Designing a minibinder for a nucleotidyltransferase family protein

How does a small protein grip a surface where greasy side chains lie among charges and amides? Covering hydrocarbon is usually favourable, but covering a polar group strips away water that something must replace. Our target, a nucleotidyltransferase family protein from Flavobacteriaceae, poses this problem across a stretch of helix and loop.

Target sequence: MKFKNQLFSIIKEQPEHIEILKTVRDLELNDCWIGAGFIRNAVWNSLHGIKNTEIDYDIDVVFYYPENINKSYEERLEKELLSKIPHVNWSAKNQARMHIKNGHKNYKDVFEAISHWPETATSIAIKIDKFDNLDLIAPYGLEDLFSLIIKPTPQFDASIVEQRIVEKNWLTKWQKLKYQKNGS

Starting binder: QRILSKEENKEILLRIFEVLGGYSAEYIRKQAMIYAKQNGADEDDVLAVYDAWIPKRDAEMAAAQ

Structure prediction before any mutation:
């Protein structure tokens, strides 16, 4: 996968990224990853020469466990994560319950679930394995992310992406970003 | 982050307006004012950018119909 080694180098540059990944690994959840802004913001910061001395992330932990789709299970996991790293705003979401159709017919794993996220650059997730090796999933690849392109995924309403760009102040923070509504 | 120049704010605002080009003029103007507050930009300067841009957007929308 193009840009894979550059992505891993960016993540490894700040030890706190690795600490967060290991904390999530230690939950021993099935098909479990950290996605979205954890990766996207780190890459955008690196490509803009922005160095942060303090990390204040919403950290999106995603996993796939159809045998227990209770919301209370997610809440217990969030409390455990918070007890280990209390300054992170943790979200733990079982993708088996985030399916928008009746039952679990369309999502079979986290890879499929994140393909429905808002932007191609957001539809990326990373984990660290028991041998301390990084691994990633990226349904749309890494080219949009590393080209600084904001592009809606095929399943996501472009107007919601446009509102996210403005509300999150992305064009001010990352001035090299370019919005592409329909691949133009 | 750092304080942006008048010209930098104008450039960013025009890009925001392009993203929001199909929205109501009232919504776009509201977003310009939010930008001013979020980024410490002079409100009169921000509204001048909006006021110059909106007639061009309206003309483009009329021509596309």
């Amino acid at each position: 996968m193009k840009f894979k080694n550059q992505l891993f180098s960016i993540i490894k540059e700040q030890p706190e990224h690795i600490e967060i990944l290991k904390t999530v690994r230690d939950l021993e959840l099935n098909d479990c990853w950290i996605g979205a802004g954890f990766i996207r913001n780190a890459v955008w910061n690196s490509l803009h020469g922005i160095k942060n001395t303090e990390i204040d992330y919403d950290i999106d932990v995603v996993f796939y466990y159809p045998e227990n789709i209770n919301k209370s299970y997610e809440e217990r996991l969030e409390k455990e994560l918070l007890s280990k790293i209390p300054h992170v705003n943790w979200s733990a979401k079982n993708q088996a319950r985030m399916h928008i159709k009746n039952g679990h017919k369309n999502y079979k794993d986290v890879f499929e679930a994140i393909s429905h996220w808002p932007e191609t650059a957001t539809s990326i997730a990373i984990k660290i394995d028991k041998f301390d090796n990084l691994d990633l999933i990226a349904p749309y690849g890494l080219e949009d992310l590393f080209s600084l392109i904001i592009k809606p995924t095929p399943q996501f309403d472009a107007s919601i992406v446009e509102q996210r760009i403005v509300e999150k102040n992305w064009l001010t923070k990352w001035q090299k970003l370019k919005y592409q509504k329909n691949g133009s | 982050q750092r304080i942006l120049s008048k010209e930098e704010n104008k450039e960013i605002l025009l890009r925001i307006f392009e993203v929001l080009g199909g929205y109501s003029a009232e919504y776009i103007r509201k977003q310009a004012m939010i930008y001013a507050k979020q980024n410490g930009a002079d409100e009169d300067d921000v509204l001048a950018v909006y006021d110059a841009w909106i007639p061009k957007r309206d003309a483009e929308m009329a021509a596309a119909q």

The binder has 65 residues, so every three-digit residue number below belongs to the target. All structures and binding verdicts here come from computation, not experiment. Each mutant is built on and compared with the best design so far, called the parent.

1. Problem: Do I12L and Y27F make the binder stickier? Ile12, in helix 1, rests on Leu171, Thr172 and Gln175, while Tyr27, in helix 2, grazes Gln163. Solution: No, it is predicted to be far less sticky. No reliable bound arrangement emerges, so contacts cannot tell us which change is responsible.

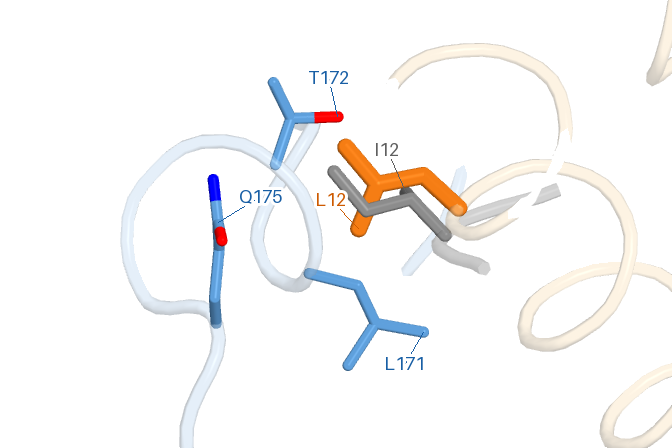
I12L beside target Leu171, Thr172 and Gln175, with the old side chain gray, the new one orange and target residues blue. These views use one predicted model apiece and draw its polar contacts as dashes; the discussion ignores those that don't recur across predictions.

2. Problem: What is the effect of S24P and D42N? Both are loop positions without a lasting target contact. Solution: Favourable, as predicted binding improves, and both changes carry forward. Neither new residue engages the target, although binder Tyr23 now leans on Glu162. Proline may stiffen the loop beside Tyr23, but its effect cannot be separated from the loss of Asp42's negative charge.

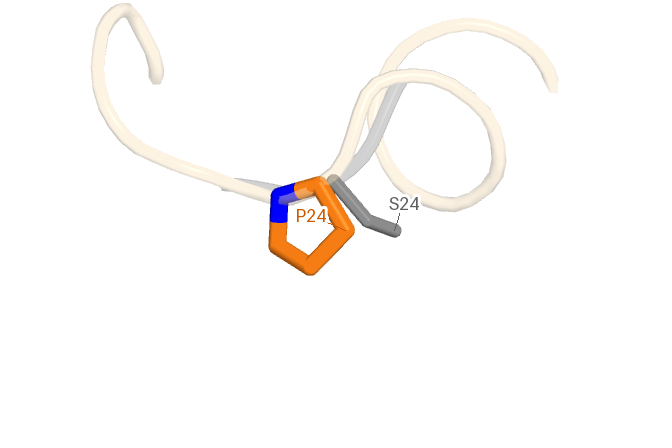
S24P, with no target residue near enough to draw.

3. Problem: Are Y23L and Y27K a help, a hindrance or neither? Tyr23 hydrogen-bonds to the Ser159 backbone and to Glu162, which it also lies against, and Tyr27 skims Gln163. Solution: A large hindrance to predicted binding. Neither replacement keeps a steady hold on the target, so the mutant seems to surrender hydrogen bonds for nothing in return.

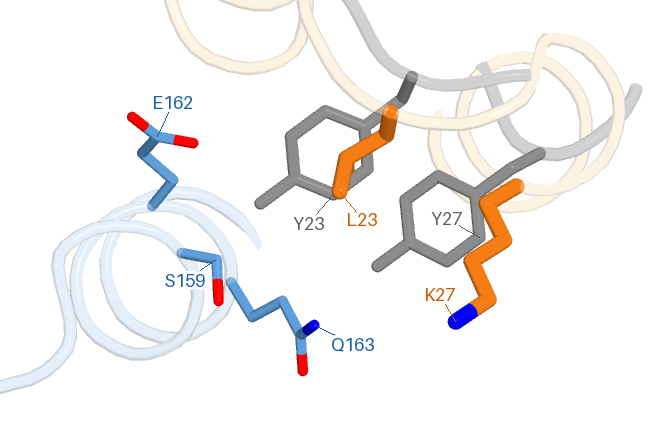
Y23L and Y27K with target Ser159, Glu162 and Gln163.

4. Problem: Is the binder stickier with I12K and L20V? In helix 1, Ile12 meets Leu171, Thr172 and Gln175, and Leu20 meets Val166. Solution: No, it is expected to be much less sticky. Its placement on the target is uncertain. A charge near Leu171 and a shorter reach toward Val166 are both plausible costs.

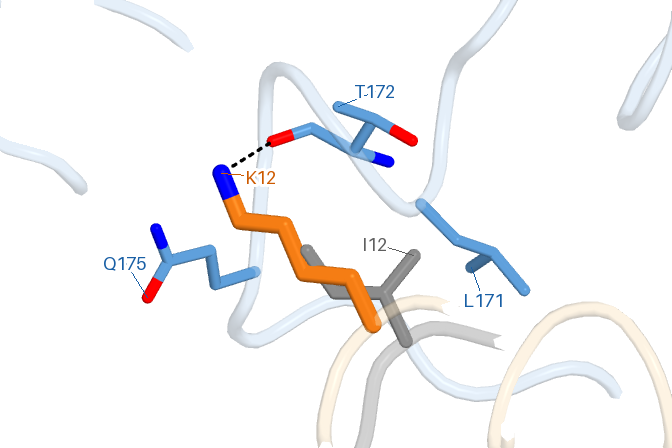
I12K with target Leu171, Thr172 and Gln175.

5. Problem: How do V19L and Y23L affect binding? Val19, in helix 1, touches Glu162 and Tyr179, while Tyr23 hydrogen-bonds to Ser159 and Glu162. Solution: Unfavourably, as modelled binding suffers. Leu19 adds Ile165 to its neighbours, Leu23 and Leu20 meet Gln163, and Tyr27 hydrogen-bonds to Glu167. These gains apparently fail to repay the loss of Tyr23's bonds and of Ile12's contact with Thr172.

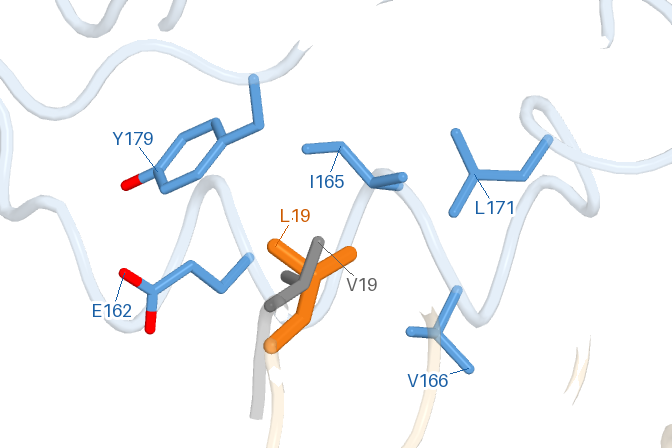
V19L with target Glu162, Ile165, Val166, Leu171 and Tyr179.

6. Problem: What is the verdict on R15A and V19R? Arg15, in helix 1, lies along Leu171 and hydrogen-bonds to the backbone of Gln175 and Leu177. Val19 sits against Glu162 and Tyr179. Solution: A severe hindrance, by prediction. There is no trustworthy complex to inspect, but alanine cannot supply arginine's side-chain bonds, and a long, charged residue may fit poorly in valine's place.

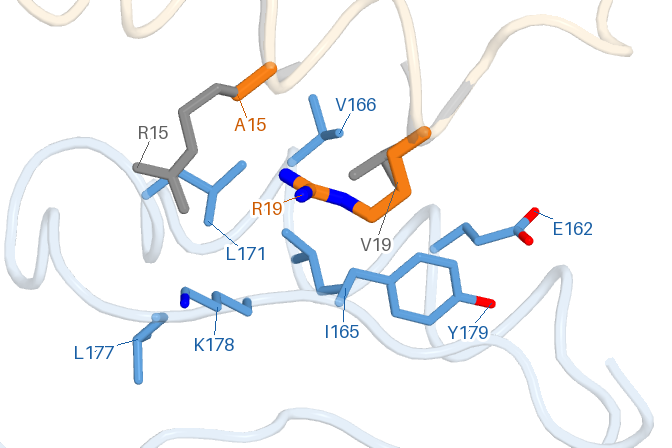
R15A and V19R laid onto the parent's pose, near target Glu162, Leu171, Leu177 and Tyr179.

7. Problem: Do Y23L and Q31L give a stickier binder? Tyr23 bonds to Ser159 and Glu162, and Gln31, in helix 2, touches Val166. Solution: Yes, it is predicted to be stickier, and it becomes the parent. The binder shifts, setting Leu23 against Glu162 and Leu31 against Gln163 and Val166. Ile16 and Val19 take over Leu171 from Ile12 and Arg15, and Leu20 reaches Tyr179. Since Y23L appears in two earlier losers, a nonpolar partner for Val166 is a tempting explanation, but Q31L is not tested alone.

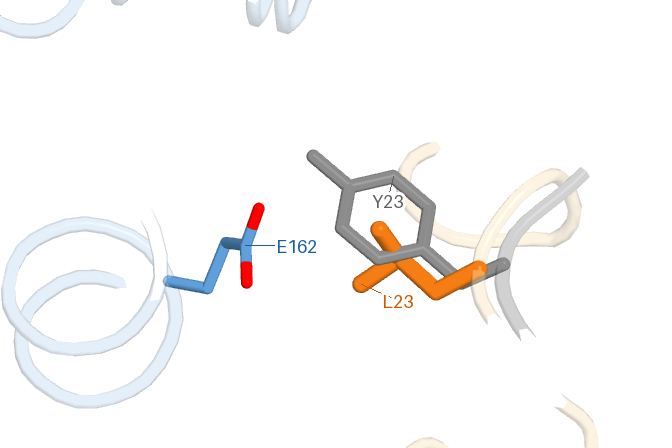
Y23L beside target Glu162, with the parent laid onto the mutant's pose.

8. Problem: What do L31I and Y35F do to binding? Leu31 covers Gln163 and Val166, while Tyr35, a turn along helix 2, brushes Val166 and Asn169. Solution: The effect is unfavourable, with a steep fall in predicted binding. Ile31 retains only Val166, which Phe35 merely skims. Isoleucine branches closer to the backbone and may fit less well, though the missing tyrosine hydroxyl could also matter.

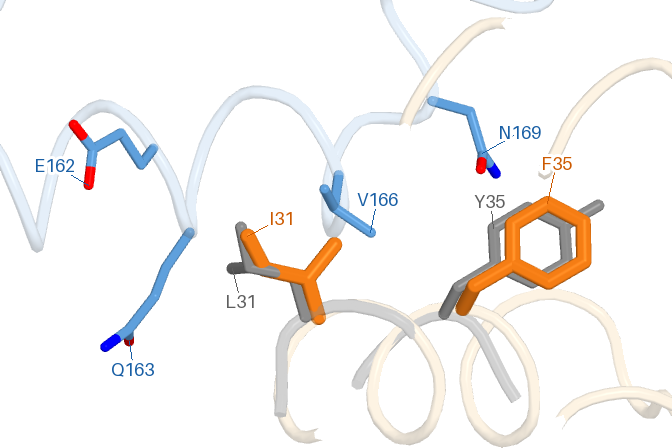
L31I and Y35F with target Glu162, Gln163, Val166 and Asn169.

9. Problem: Do L23T and Y27F help, hinder or do neither? Both old residues lean on Glu162, and Tyr27 now hydrogen-bonds to the Ser159 backbone. Solution: They greatly hinder computed binding. The mutant finds no convincing position on the target. Phenylalanine lacks the hydroxyl for that bond and threonine offers less nonpolar surface, so either could contribute.

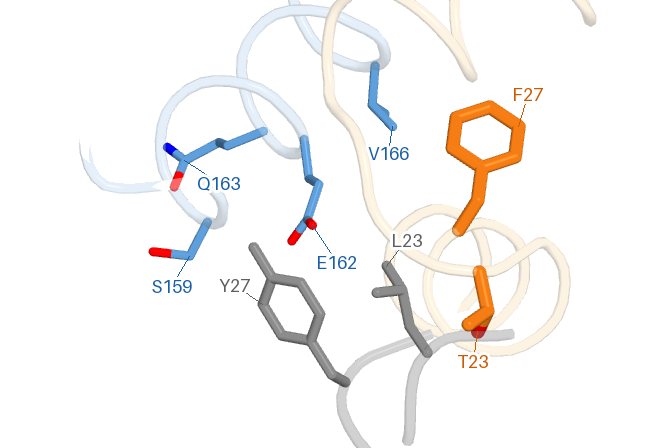
L23T and Y27F laid onto the parent's pose, near target Ser159, Glu162, Gln163 and Val166.

10. Problem: Do L23F and Y27D add stickiness? Leu23 and Tyr27 both contact Glu162, with Tyr27 also bonding to Ser159. Solution: No, the modelled binder is far less sticky. Phe23 reaches Glu162 and Lys181, but Asp27 has no lasting partner and Ile12 leaves Thr172. A short acid probably suits this spot poorly, since Glu162 is also negative.

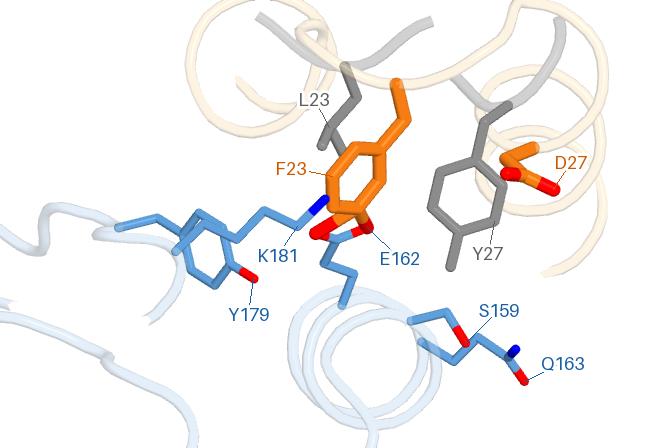
L23F and Y27D with target Ser159, Glu162, Gln163, Tyr179 and Lys181.

11. Problem: How should we characterise G21R and Y27K? Gly21 is a loop residue with no regular target contact, while Tyr27 engages Ser159 and Glu162. Solution: Favourable, as predicted binding improves, and this mutant becomes the parent. Lys27 forms a salt bridge with Glu162, Leu31 extends to the same glutamate, and Arg15 settles on Leu171 and bonds to its backbone. Charge pairing is a likely benefit, though Arg21 could contribute without a steady contact. Y27K also appears in the much poorer mutant 3, which lacks Leu31 and Arg21, so context seems to matter.

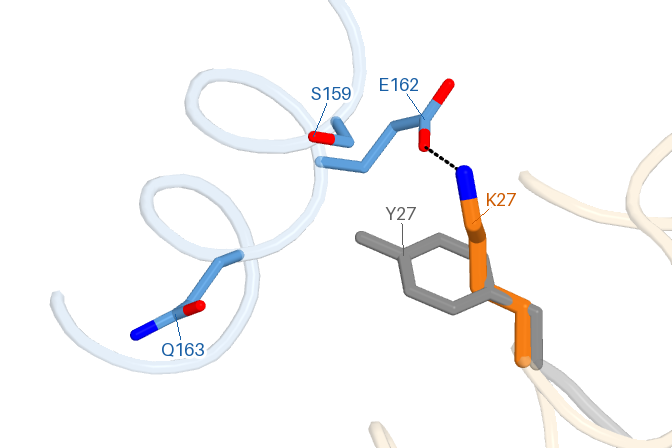
Y27K with target Ser159, Glu162 and Gln163.

12. Problem: Are L31Q and I34K a help, a hindrance or neither? Leu31 spans Glu162, Gln163 and Val166, and its helix 2 neighbour Ile34 shares the last two. Solution: A major hindrance to expected binding. The binder moves, Gln31 keeps only Val166, and Lys34 just grazes Glu167. Making both positions polar probably dismantles a shared hydrophobic patch.

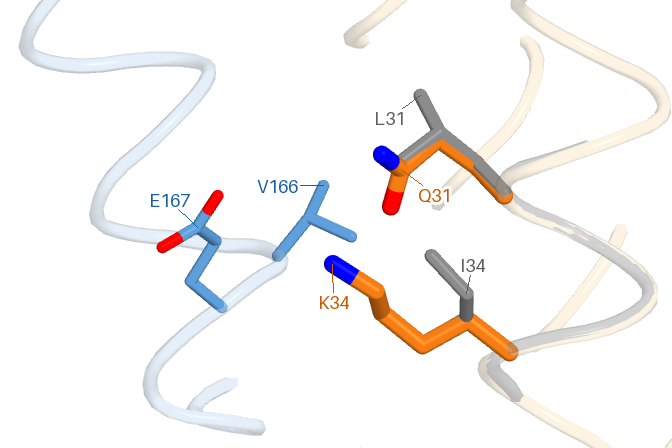
L31Q and I34K near target Val166 and Glu167, with the parent laid onto the mutant's pose.

13. Problem: Do K27T and L31R make the binder stickier? Lys27 pairs with Glu162, and Leu31 lies across Glu162, Gln163 and Val166. Solution: No, it is computed to be less sticky. In a shifted complex, Thr27 hardly reaches Gln163, while Arg31 touches Val166, hydrogen-bonds to Gln163 and forms a salt bridge with Glu167. The new polar links apparently do not make up for what lysine and leucine provide together.

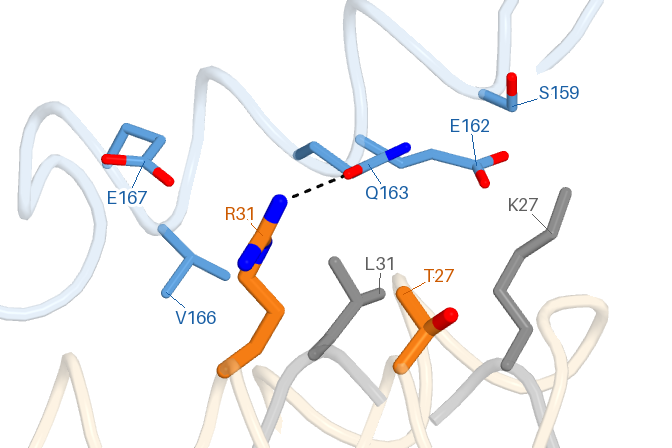
K27T and L31R with target Glu162, Gln163, Val166 and Glu167.

14. Problem: What effect do L20I and K27M have? Leu20 rests on Tyr179, and Lys27 holds the salt bridge to Glu162. Solution: Neutral, with predicted binding about the same, so the parent stays. The binder repositions, with Ile20 against Glu162 and Val166 and Met27 against Gln163. New packing may offset the missing salt bridge, which seems replaceable.

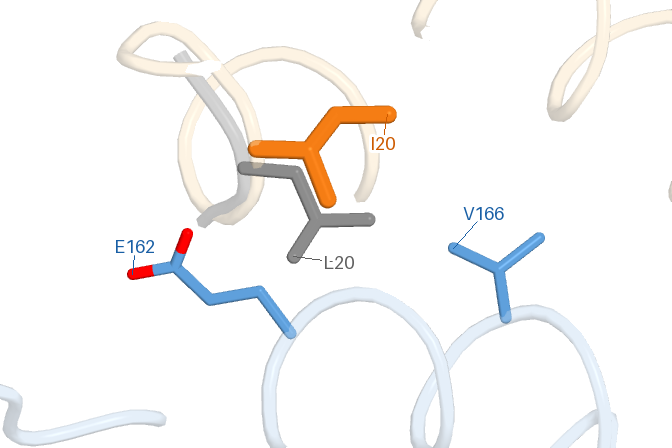
L20I near target Glu162 and Val166, with the parent laid onto the mutant's pose.

15. Problem: What is the verdict on L23F and M61R? Leu23 touches Glu162, while Met61, in helix 3, has no consistent target partner. Solution: Neither help nor hindrance to modelled binding, really, and the changes are not kept. The binder shifts, Phe23 meets Ser159 and Glu162, and Arg61 stays unengaged. Phenylalanine looks tolerable here, which points toward Y27D as the trouble in mutant 10.

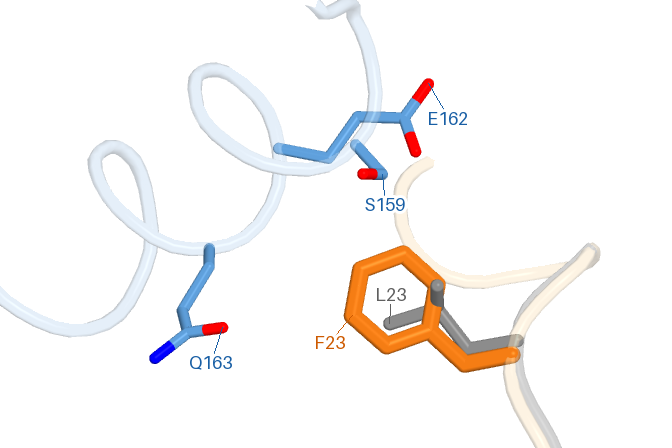
L23F near target Ser159, Glu162 and Gln163, with the parent laid onto the mutant's pose.

16. Problem: Is the binder stickier with R15Y and Q38R? Arg15 contacts Leu171 and Gln175 and bonds to the Leu171 backbone. Gln38, in helix 2, lies on Glu167 and bonds to its backbone. Solution: No, it is predicted to be less sticky. Tyr15 keeps both packing partners and bonds instead to the backbone of Gln175 and Leu177, while Arg38 preserves glutamine's contacts and adds Asn169. The contacts do not explain the decline.

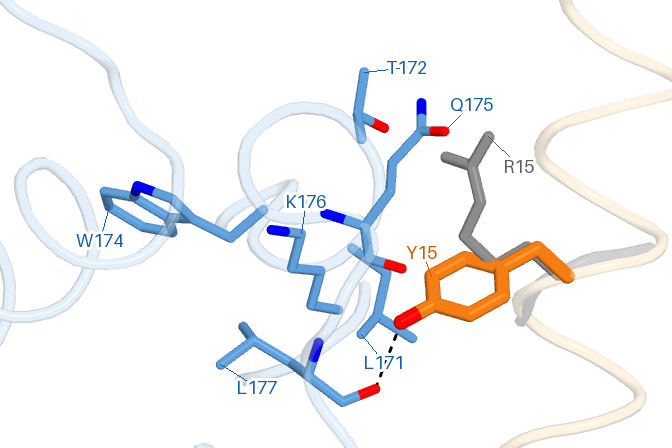
R15Y with target Leu171, Thr172, Gln175 and Leu177.

17. Problem: How does binding respond to L31H and I34V? Leu31 and Ile34 both cover Gln163 and Val166, and Leu31 also meets Glu162. Solution: Unfavourably, as predicted binding suffers badly. The binder shifts, His31 touches only Val166, and Val34 loses steady contact. A more polar ring and a shorter side chain probably leave this patch poorly covered.

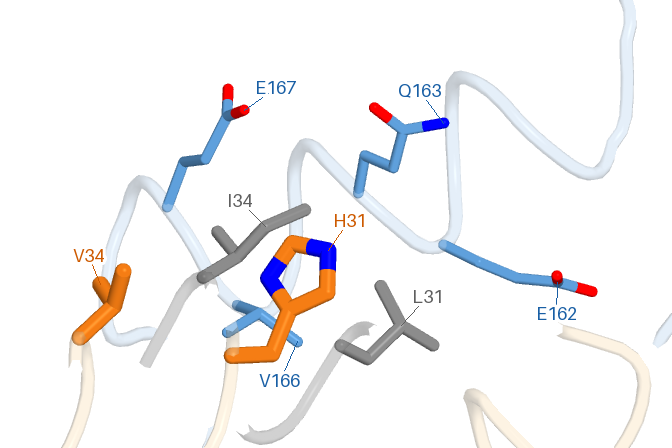
L31H and I34V with target Glu162, Gln163, Val166 and Glu167.

The best design overall is mutant 11, which carries G21R, Y23L, S24P, Y27K, Q31L and D42N. It is predicted to bind far better than the starting binder, and its interface is modelled with confidence.

Final sequence: QRILSKEENKEILLRIFEVLRGLPAEKIRKLAMIYAKQNGANEDDVLAVYDAWIPKRDAEMAAAQ

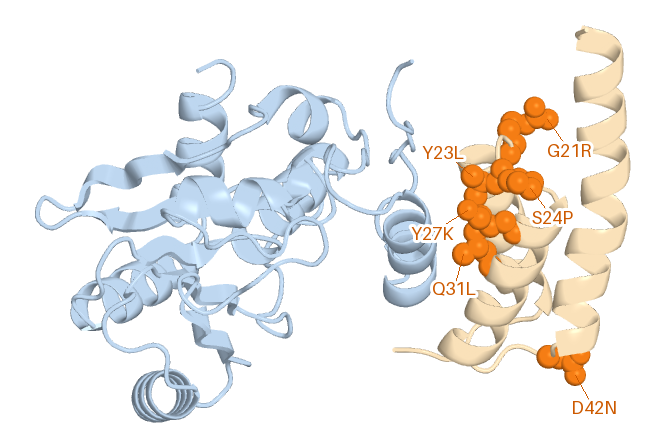
The whole final complex, with the target pale blue, the binder pale orange and side chains that differ from the start as orange spheres.

So what does this target want? The predictions favor nonpolar side chains on helix 2, with Leu31 and Ile34 covering target Val166 and Gln163, and Tyr35 also against Val166. Helix 1 supplies a second nonpolar strip, with Ile12 on Thr172, Ile16 and Val19 on Leu171, and Val19 and Leu20 on Tyr179.

Around that packing, the favored design places hydrogen-bonding side chains: Arg15 to the Leu171 backbone, Gln38 to the Glu167 backbone and Asn39 to Asn169. Near target Glu162, the predictions favor leucine or phenylalanine at position 23 and a long side chain at 27, either lysine for a salt bridge or methionine in company with Ile20.

They argue against an acid at position 27, against polar residues or isoleucine at 31, and against shortening or charging Ile34. Mutants that replace Ile12, Arg15 or Val19 also fall behind. Because the changes come in pairs, these preferences are inferences, and a side chain that suits one parent needs checking again in the next.